The target is uracil-DNA glycosylase from Actinomycetota: MNHPIFAGVHPSWNEVLEPLNESIIGIYESISHSDFIPKTDRILAPLHYPLDEIKVVIVGQDPYPNPEYADGFAFSVREEVAPFPASLINIFKELESDLGIALPSSGNLERWSAQGVMLINRTLTTTPGESHAHQRSGWLEITASIIGEVASRGVVGILWGGNAHQLADLFDESSVIKSAHPSPLSAYRGFFGSRPFSRANEVLINRGVTPILW

The starting binder is a nanobody (VHH): QVQLQESGGGLVQAGGSLRLSCAASGQTSSIIAMGWFRQAPGKEREFVALIDLDNGITYYADSVQGRFTISRDNAETTVYLQMNSLKPEDTAVYYCAAQLPGVSPGRRARTYWGQGTQVTVSS

Here is the predicted structure of the unmutated complex.
Amino acid sequence: MNHPIFAGVHPSWNEVLEPLNESIIGIYESISHSDFIPKTDRILAPLHYPLDEIKVVIVGQDPYPNPEYADGFAFSVREEVAPFPASLINIFKELESDLGIALPSSGNLERWSAQGVMLINRTLTTTPGESHAHQRSGWLEITASIIGEVASRGVVGILWGGNAHQLADLFDESSVIKSAHPSPLSAYRGFFGSRPFSRANEVLINRGVTPILW
Amino acid sequence: QVQLQESGGGLVQAGGSLRLSCAASGQTSSIIAMGWFRQAPGKEREFVALIDLDNGITYYADSVQGRFTISRDNAETTVYLQMNSLKPEDTAVYYCAAQLPGVSPGRRARTYWGQGTQVTVSS
Repeated sequence: MNHPIFAGVHPSWNEVLEPLNESIIGIYESISHSDFIPKTDRILAPLHYPLDEIKVVIVGQDPYPNPEYADGFAFSVREEVAPFPASLINIFKELESDLGIALPSSGNLERWSAQGVMLINRTLTTTPGESHAHQRSGWLEITASIIGEVASRGVVGILWGGNAHQLADLFDESSVIKSAHPSPLSAYRGFFGSRPFSRANEVLINRGVTPILW
Repeated sequence: QVQLQESGGGLVQAGGSLRLSCAASGQTSSIIAMGWFRQAPGKEREFVALIDLDNGITYYADSVQGRFTISRDNAETTVYLQMNSLKPEDTAVYYCAAQLPGVSPGRRARTYWGQGTQVTVSS
């Protein structure tokens, strides 16, 4: 696959992407006539890591609308970003309360991706300044196929909020961790105290797999 | 590069104890976690225990929880596995592992492995 959108994609995804190839290129061509985020070679950033090494999937909605934030991974921001977006602040508060570790100094979550945490949005692009601008572009079908392949391998699914909960049936029941979304609008209604990080590690350890160093 | 040297394996009767050691050498300042895996004949290598060297949090496989304790020497990059109440099912080659972070964006964390030490628990 020679199209720029596939730059950096790990070869382990080739079989998954082959039937999706024309659809992905078609979506890209339809959205690229206007400004979009993230950059072309970051749209498929979650697939830059090996499929076979994925242990956990965290599902987001779409990229942050601020072009200075979006780095191609759900919830993650570029290294230099401060202050953090509100949802990410709440994720880090739960990380501290769940595991007793210090609040991270960076909002870049690639350290999780390097350990097999797939941070993937349902919609992979948006218009700068506009949340959900590409919600009907065709990404939902693409990401459902990708997440479905990952889920079929028994990977742990962390599903925050009602939109992500729609994917729960793709995962084994013992592998699904559902809670409210970390947004300030919903975090006090069941995100805080949900302990997703320790619960994911409990599942991994029960399977004889190395836990994530969150 | 990182080199890992295990020691302390051997033959022990069921109910007995052993203490494994793993010393890391080379470029050890970048190691973020160390731990133990084991492989019994005909089985896949499985997780046993891990310690996060930054915050000291420990993790254990369910099969060893309460019987094994991982610890470290703060003065050196050395980890220990105290194995108590050993069972014949614990018989395996035990491998030390050290995890290093990705050093640049998009790079995977890497795991270095020791040569392994045999633990045999007789009934």

Residues are numbered sequentially along each chain, without an antibody numbering scheme. All structures are computed, and every reported effect reflects a prediction model's assessment of the interface rather than a measurement.

The site combines target helices with a C-terminal loop. Binder F47, L50 and Y59 gather around target P211, binder I32 and D52 lie against target L213, and binder I57 meets target I101. In the binder's CDR3, R108 forms a salt bridge with target E53, and A109 shares a backbone hydrogen bond with target A114.

## Round 1: A33G/L50P/Y59H

A33G/L50P/Y59H, spanning CDR1 and CDR2, scores far below the starting design. No reliable pose emerges. Binder A33 had grazed target L213, while L50 and Y59 both rested on target P211, so disturbing that cluster is a plausible cause, although the changes cannot be separated here.

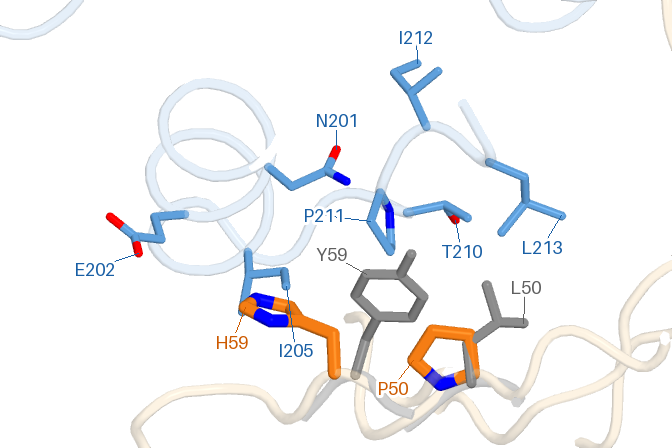
Y59H and L50P overlaid on the earlier pose near target I205 and P211, with old side chains gray, new ones orange and target residues blue. In every panel, a dashed line is a polar contact in that particular model; the text counts only contacts that most of the models share.

## Round 2: Y59D/R107D/R108V

With Y59D in CDR2 and R107D/R108V in CDR3, predicted affinity falls sharply. The binder's placement becomes uncertain. Losing both the aromatic ring against target I205 and P211 and the salt bridge to target E53 may be responsible.

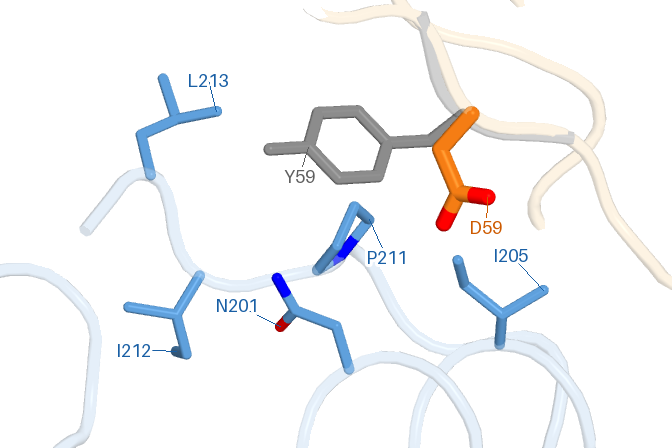
Y59D overlaid on the earlier pose near target I205 and P211.

## Round 3: I32V/P105I/A109V

I32V in CDR1 with P105I/A109V in CDR3 leaves predicted affinity about level. The shorter V32 loosens its contact with target L213, while I105 reaches target R42 and E110, and V109 settles against target A114 and Q115. Gains and losses may cancel.

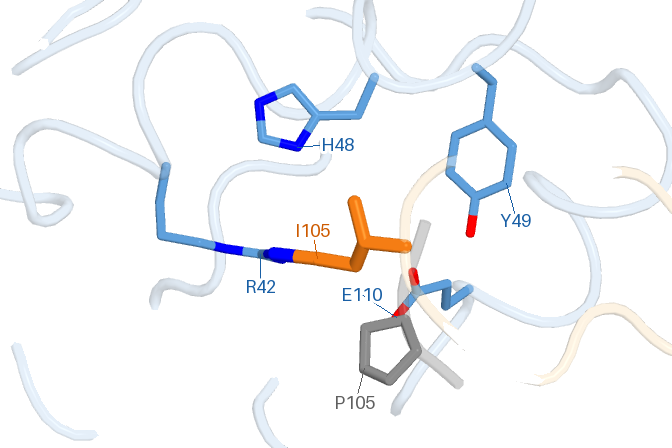
P105I near target R42 and E110, with the old binder overlaid on the new pose.

## Round 4: Y59H

Carrying Y59H alone, the binder is predicted to bind far more weakly. This CDR2 change suffices to leave the pose unresolved, suggesting that the smaller, more polar histidine poorly replaces tyrosine against nonpolar target I205 and P211.

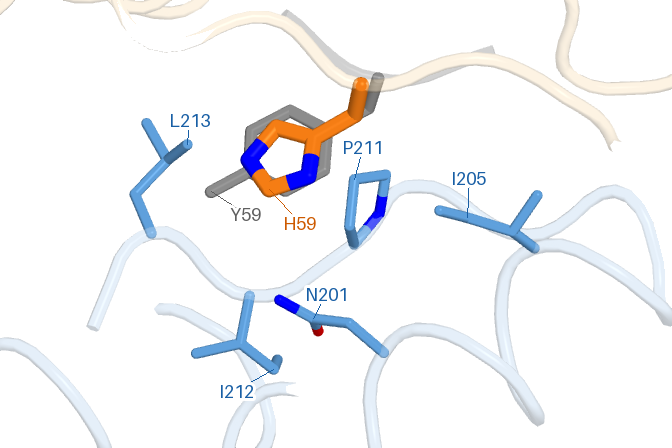
Y59H beside target I205, P211 and L213.

## Round 5: R108W

R108W in CDR3 scores about the same as the starting design, still the current lead. Tryptophan trades the salt bridge with target E53 for a hydrogen bond and spreads onto target Y49, A114, Q115 and G116. Broader packing may compensate for the lost charge pair.

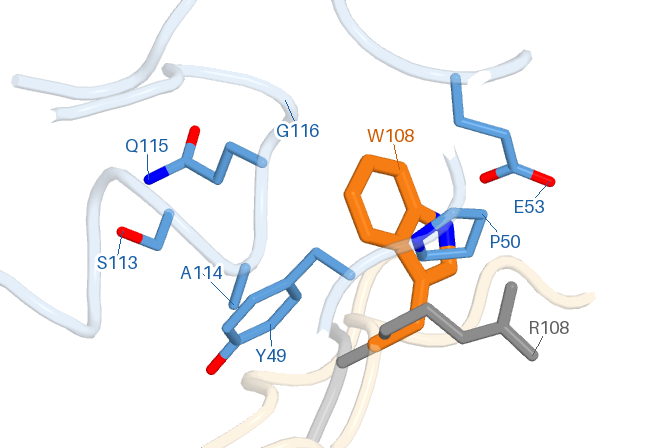
R108W among target Y49, P50, E53 and A114.

## Round 6: Q99L/G106I/A109V

Predicted affinity rises greatly with Q99L/G106I/A109V, and this CDR3 variant becomes the current lead. I106 lies against target Y49, which glycine only brushed. V109 keeps the backbone hydrogen bond and adds packing with target A114 and Q115. Binder L99 touches target T210 and L213 lightly, and framework F37 now meets target T210. Added nonpolar contact probably helps, but no single change can be credited.

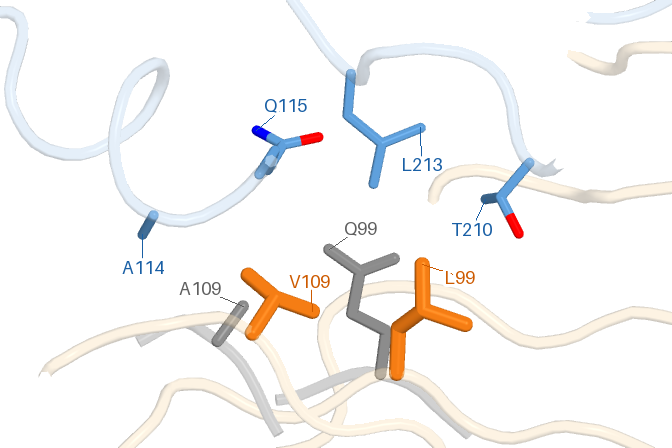
A109V and Q99L with target A114, Q115, T210 and L213.

## Round 7: P101L

The CDR3 variant P101L is predicted to bind more tightly and is carried forward. Leucine skims target A114, whereas proline had no stable contact, and binder Y59 leaves target I205. These small shifts do not explain the gain.

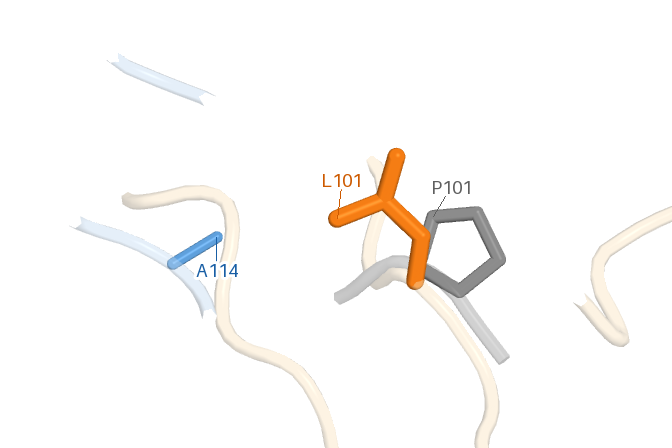
P101L beside target A114.

## Round 8: L101W

L101W, at the same position, scores level with the current lead and is not kept. The larger ring rests on target R111 and A114, but binder D52 loses contact with target L213, perhaps offsetting the benefit.

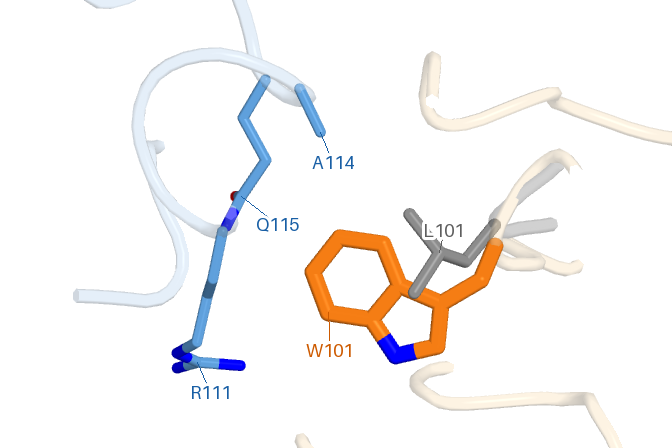
L101W near target R111, A114 and Q115.

## Round 9: L99F/S104P/I106L

The CDR3 changes L99F/S104P/I106L bring a steep fall in predicted affinity. Like their predecessors, F99 meets target T210, L106 meets target H48 and Y49, and P104 has no lasting partner. However, framework F37 and F47 lose target T210 and V209, respectively. The bulkier phenylalanine or a proline-stiffened loop may shift the binder.

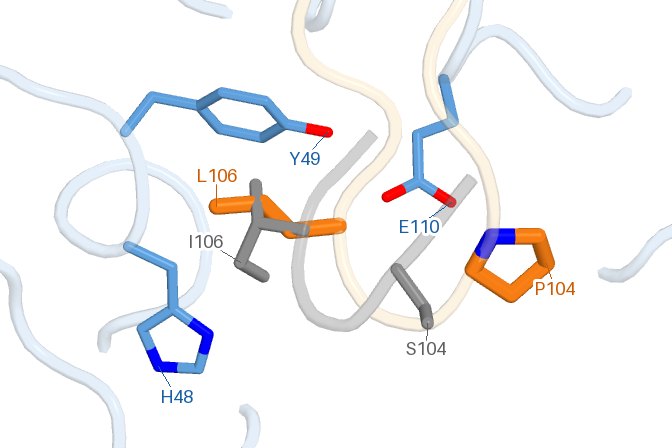
I106L and S104P near target H48, Y49 and E110.

## Round 10: I106Y

Predicted affinity holds steady with I106Y in CDR3, so isoleucine stays. Tyrosine preserves the packing against target H48 and Y49 and adds hydrogen bonds to target R42 and H48. Such bonds may only repay the cost of displacing water.

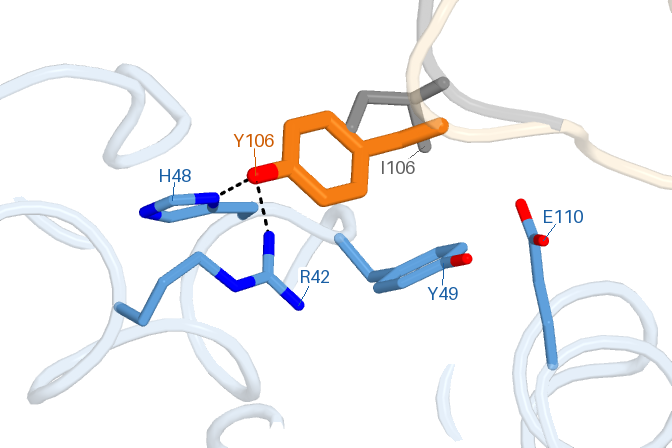
I106Y with target R42, H48 and Y49.

## Round 11: L53W/I57P/S104P

L53W/I57P in CDR2 with S104P in CDR3 scores far below the current lead. P57 still meets target I101, neither W53 nor P104 engages the target consistently, and binder D52 even gains a salt bridge to target R111. The contacts leave the loss unexplained, though either proline could distort its loop.

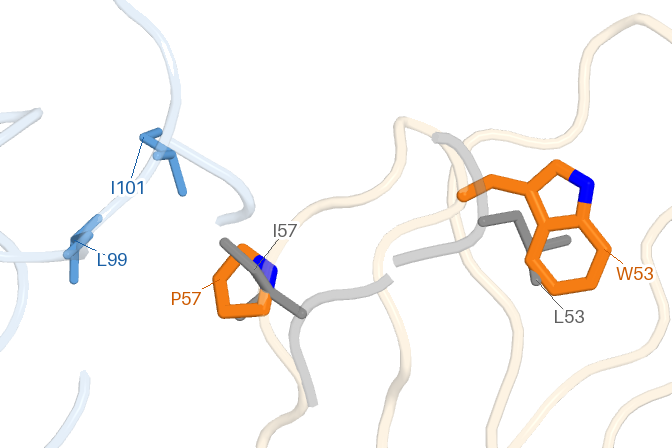
I57P and L53W near target L99 and I101.

## Round 12: L101R

L101R in CDR3 makes little difference to predicted affinity and is set aside. Arginine gives up the light touch on target A114, while binder D52 and I106 lose packing with target L213 and Y49, respectively. Position 101 appears tolerant of varied side chains.

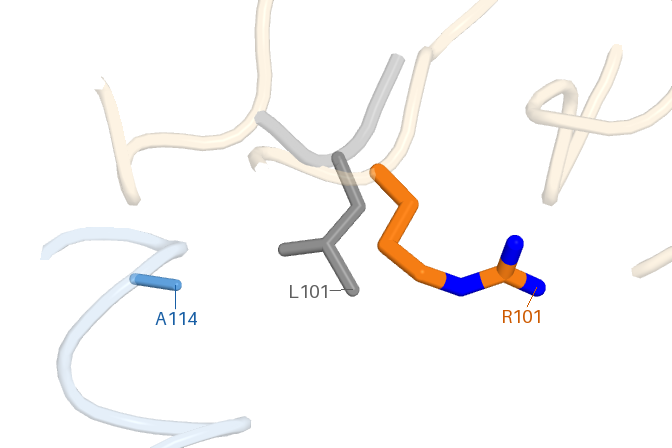
L101R beside target A114.

## Round 13: L99R

With L99R in CDR3, the binder is predicted to bind much more weakly. Arginine still meets target T210 but brings its positive charge near target K55. Framework F37 loses target T210, and F47 loses its backbone hydrogen bond to target G208 and its packing with target V209. Repulsion may be unseating this region.

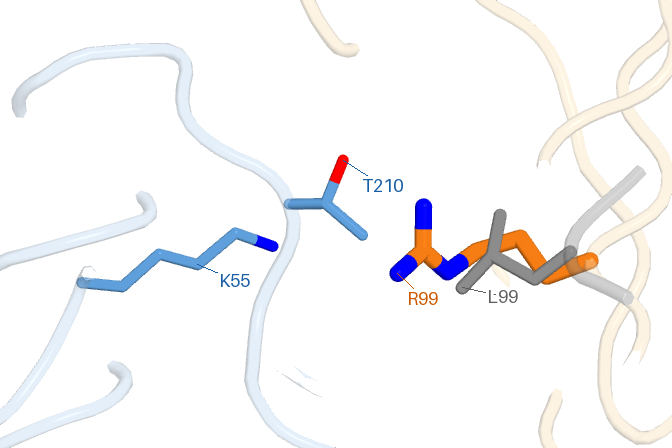
L99R near target K55 and T210.

## Round 14: A33G

A33G in CDR1 scores above the current lead and replaces it. Glycine, like alanine, only grazes target L213, but binder L50 now packs there, and binder D52 and D54 form salt bridges with target R111. Removing the methyl group may let CDR2 settle closer. In round 1, the accompanying changes could have masked any such benefit.

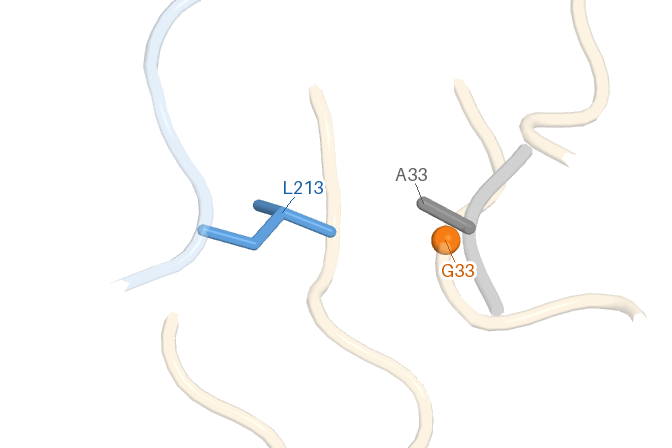
A33G beside target L213.

## Round 15: L50W

Predicted affinity falls heavily with L50W in CDR2. Tryptophan retains target P211 but exchanges target L213 for T210. The hydrogen bond from binder F47 to target G208 disappears, as does the salt bridge from binder D52 to target R111. The ring is probably too large for this space.

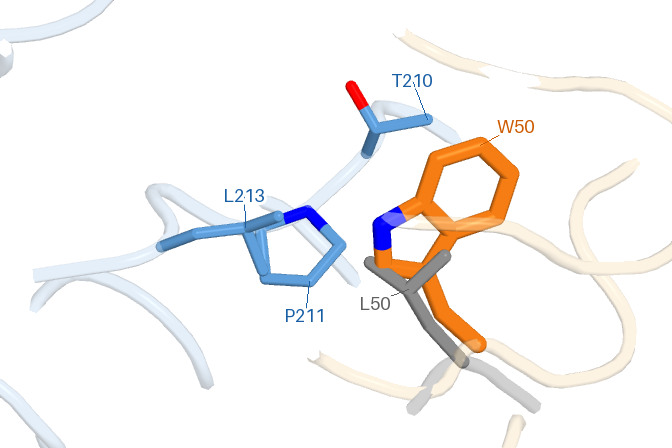
L50W among target T210, P211 and L213.

## Round 16: G33P

G33P in CDR1 scores far below the current lead. No dependable pose remains to interpret, but proline's ring and restricted backbone may fit poorly where glycine sat near target L213.

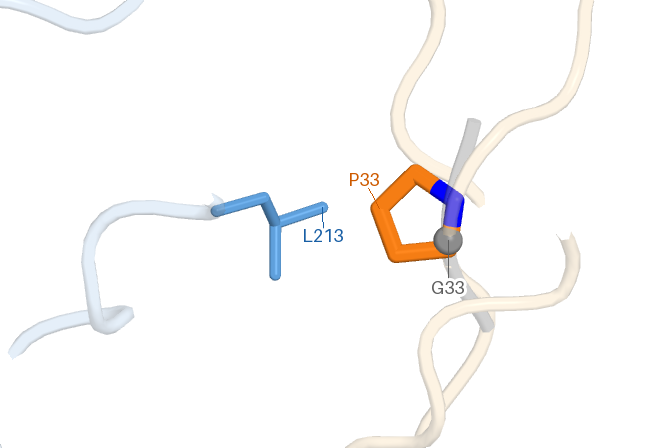
G33P beside target L213.

## Round 17: L99Q/R107V/V109P

The CDR3 variant L99Q/R107V/V109P is predicted to bind far more weakly. Q99 only brushes target T210 and L213, where leucine packed, and V107 loses arginine's faint contacts. P109, lacking an amide hydrogen, forfeits the backbone bond to target A114, and binder F47 loses its bond to target G208. Any of these losses could contribute.

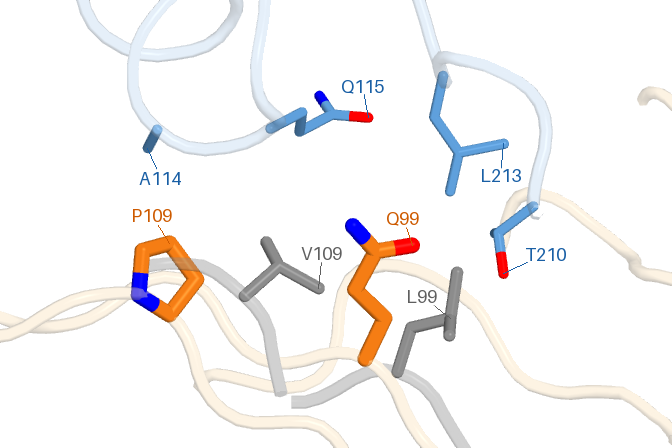
V109P and L99Q with target A114, Q115, T210 and L213.

## What the predictions favor

The best design, from round 14, carries A33G/Q99L/P101L/G106I/A109V and has a confidently modelled interface. It is predicted to bind far more tightly than the starting binder: QVQLQESGGGLVQAGGSLRLSCAASGQTSSIIGMGWFRQAPGKEREFVALIDLDNGITYYADSVQGRFTISRDNAETTVYLQMNSLKPEDTAVYYCAALLLGVSPIRRVRTYWGQGTQVTVSS

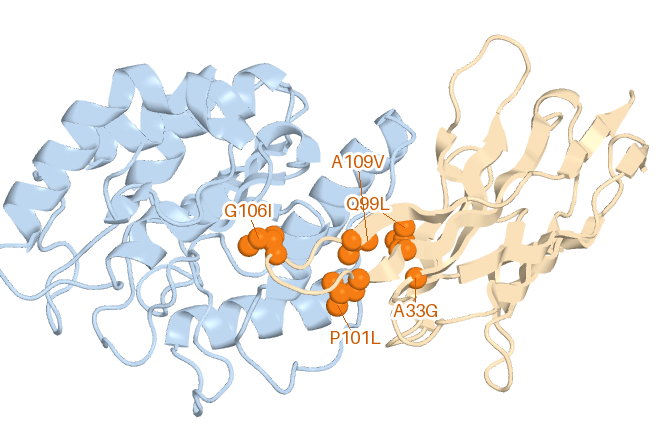
The final complex, with the target pale blue, the binder pale orange and side chains that differ from the start as orange spheres.

The predictions favor a closely fitted nonpolar surface against target G208 to L213, with aromatic binder residues at 37, 47 and 59 and leucines at 50 and 99. Glycine is preferred at binder position 33, possibly because it lets D52 and D54 pair with target R111.

In CDR3, they favor isoleucine or tyrosine at 106 against target Y49, and a residue such as valine at 109 that preserves the backbone bond to target A114. Binder position 108 accepted arginine or tryptophan in the starting design, while 101 accepts leucine, tryptophan or arginine.

On the binder, the changes to avoid are histidine at 59, tryptophan at 50, positive charge at 99 and proline at 33. New prolines at 50, 57, 104 and 109 are also suspect, although each is tested only alongside other changes.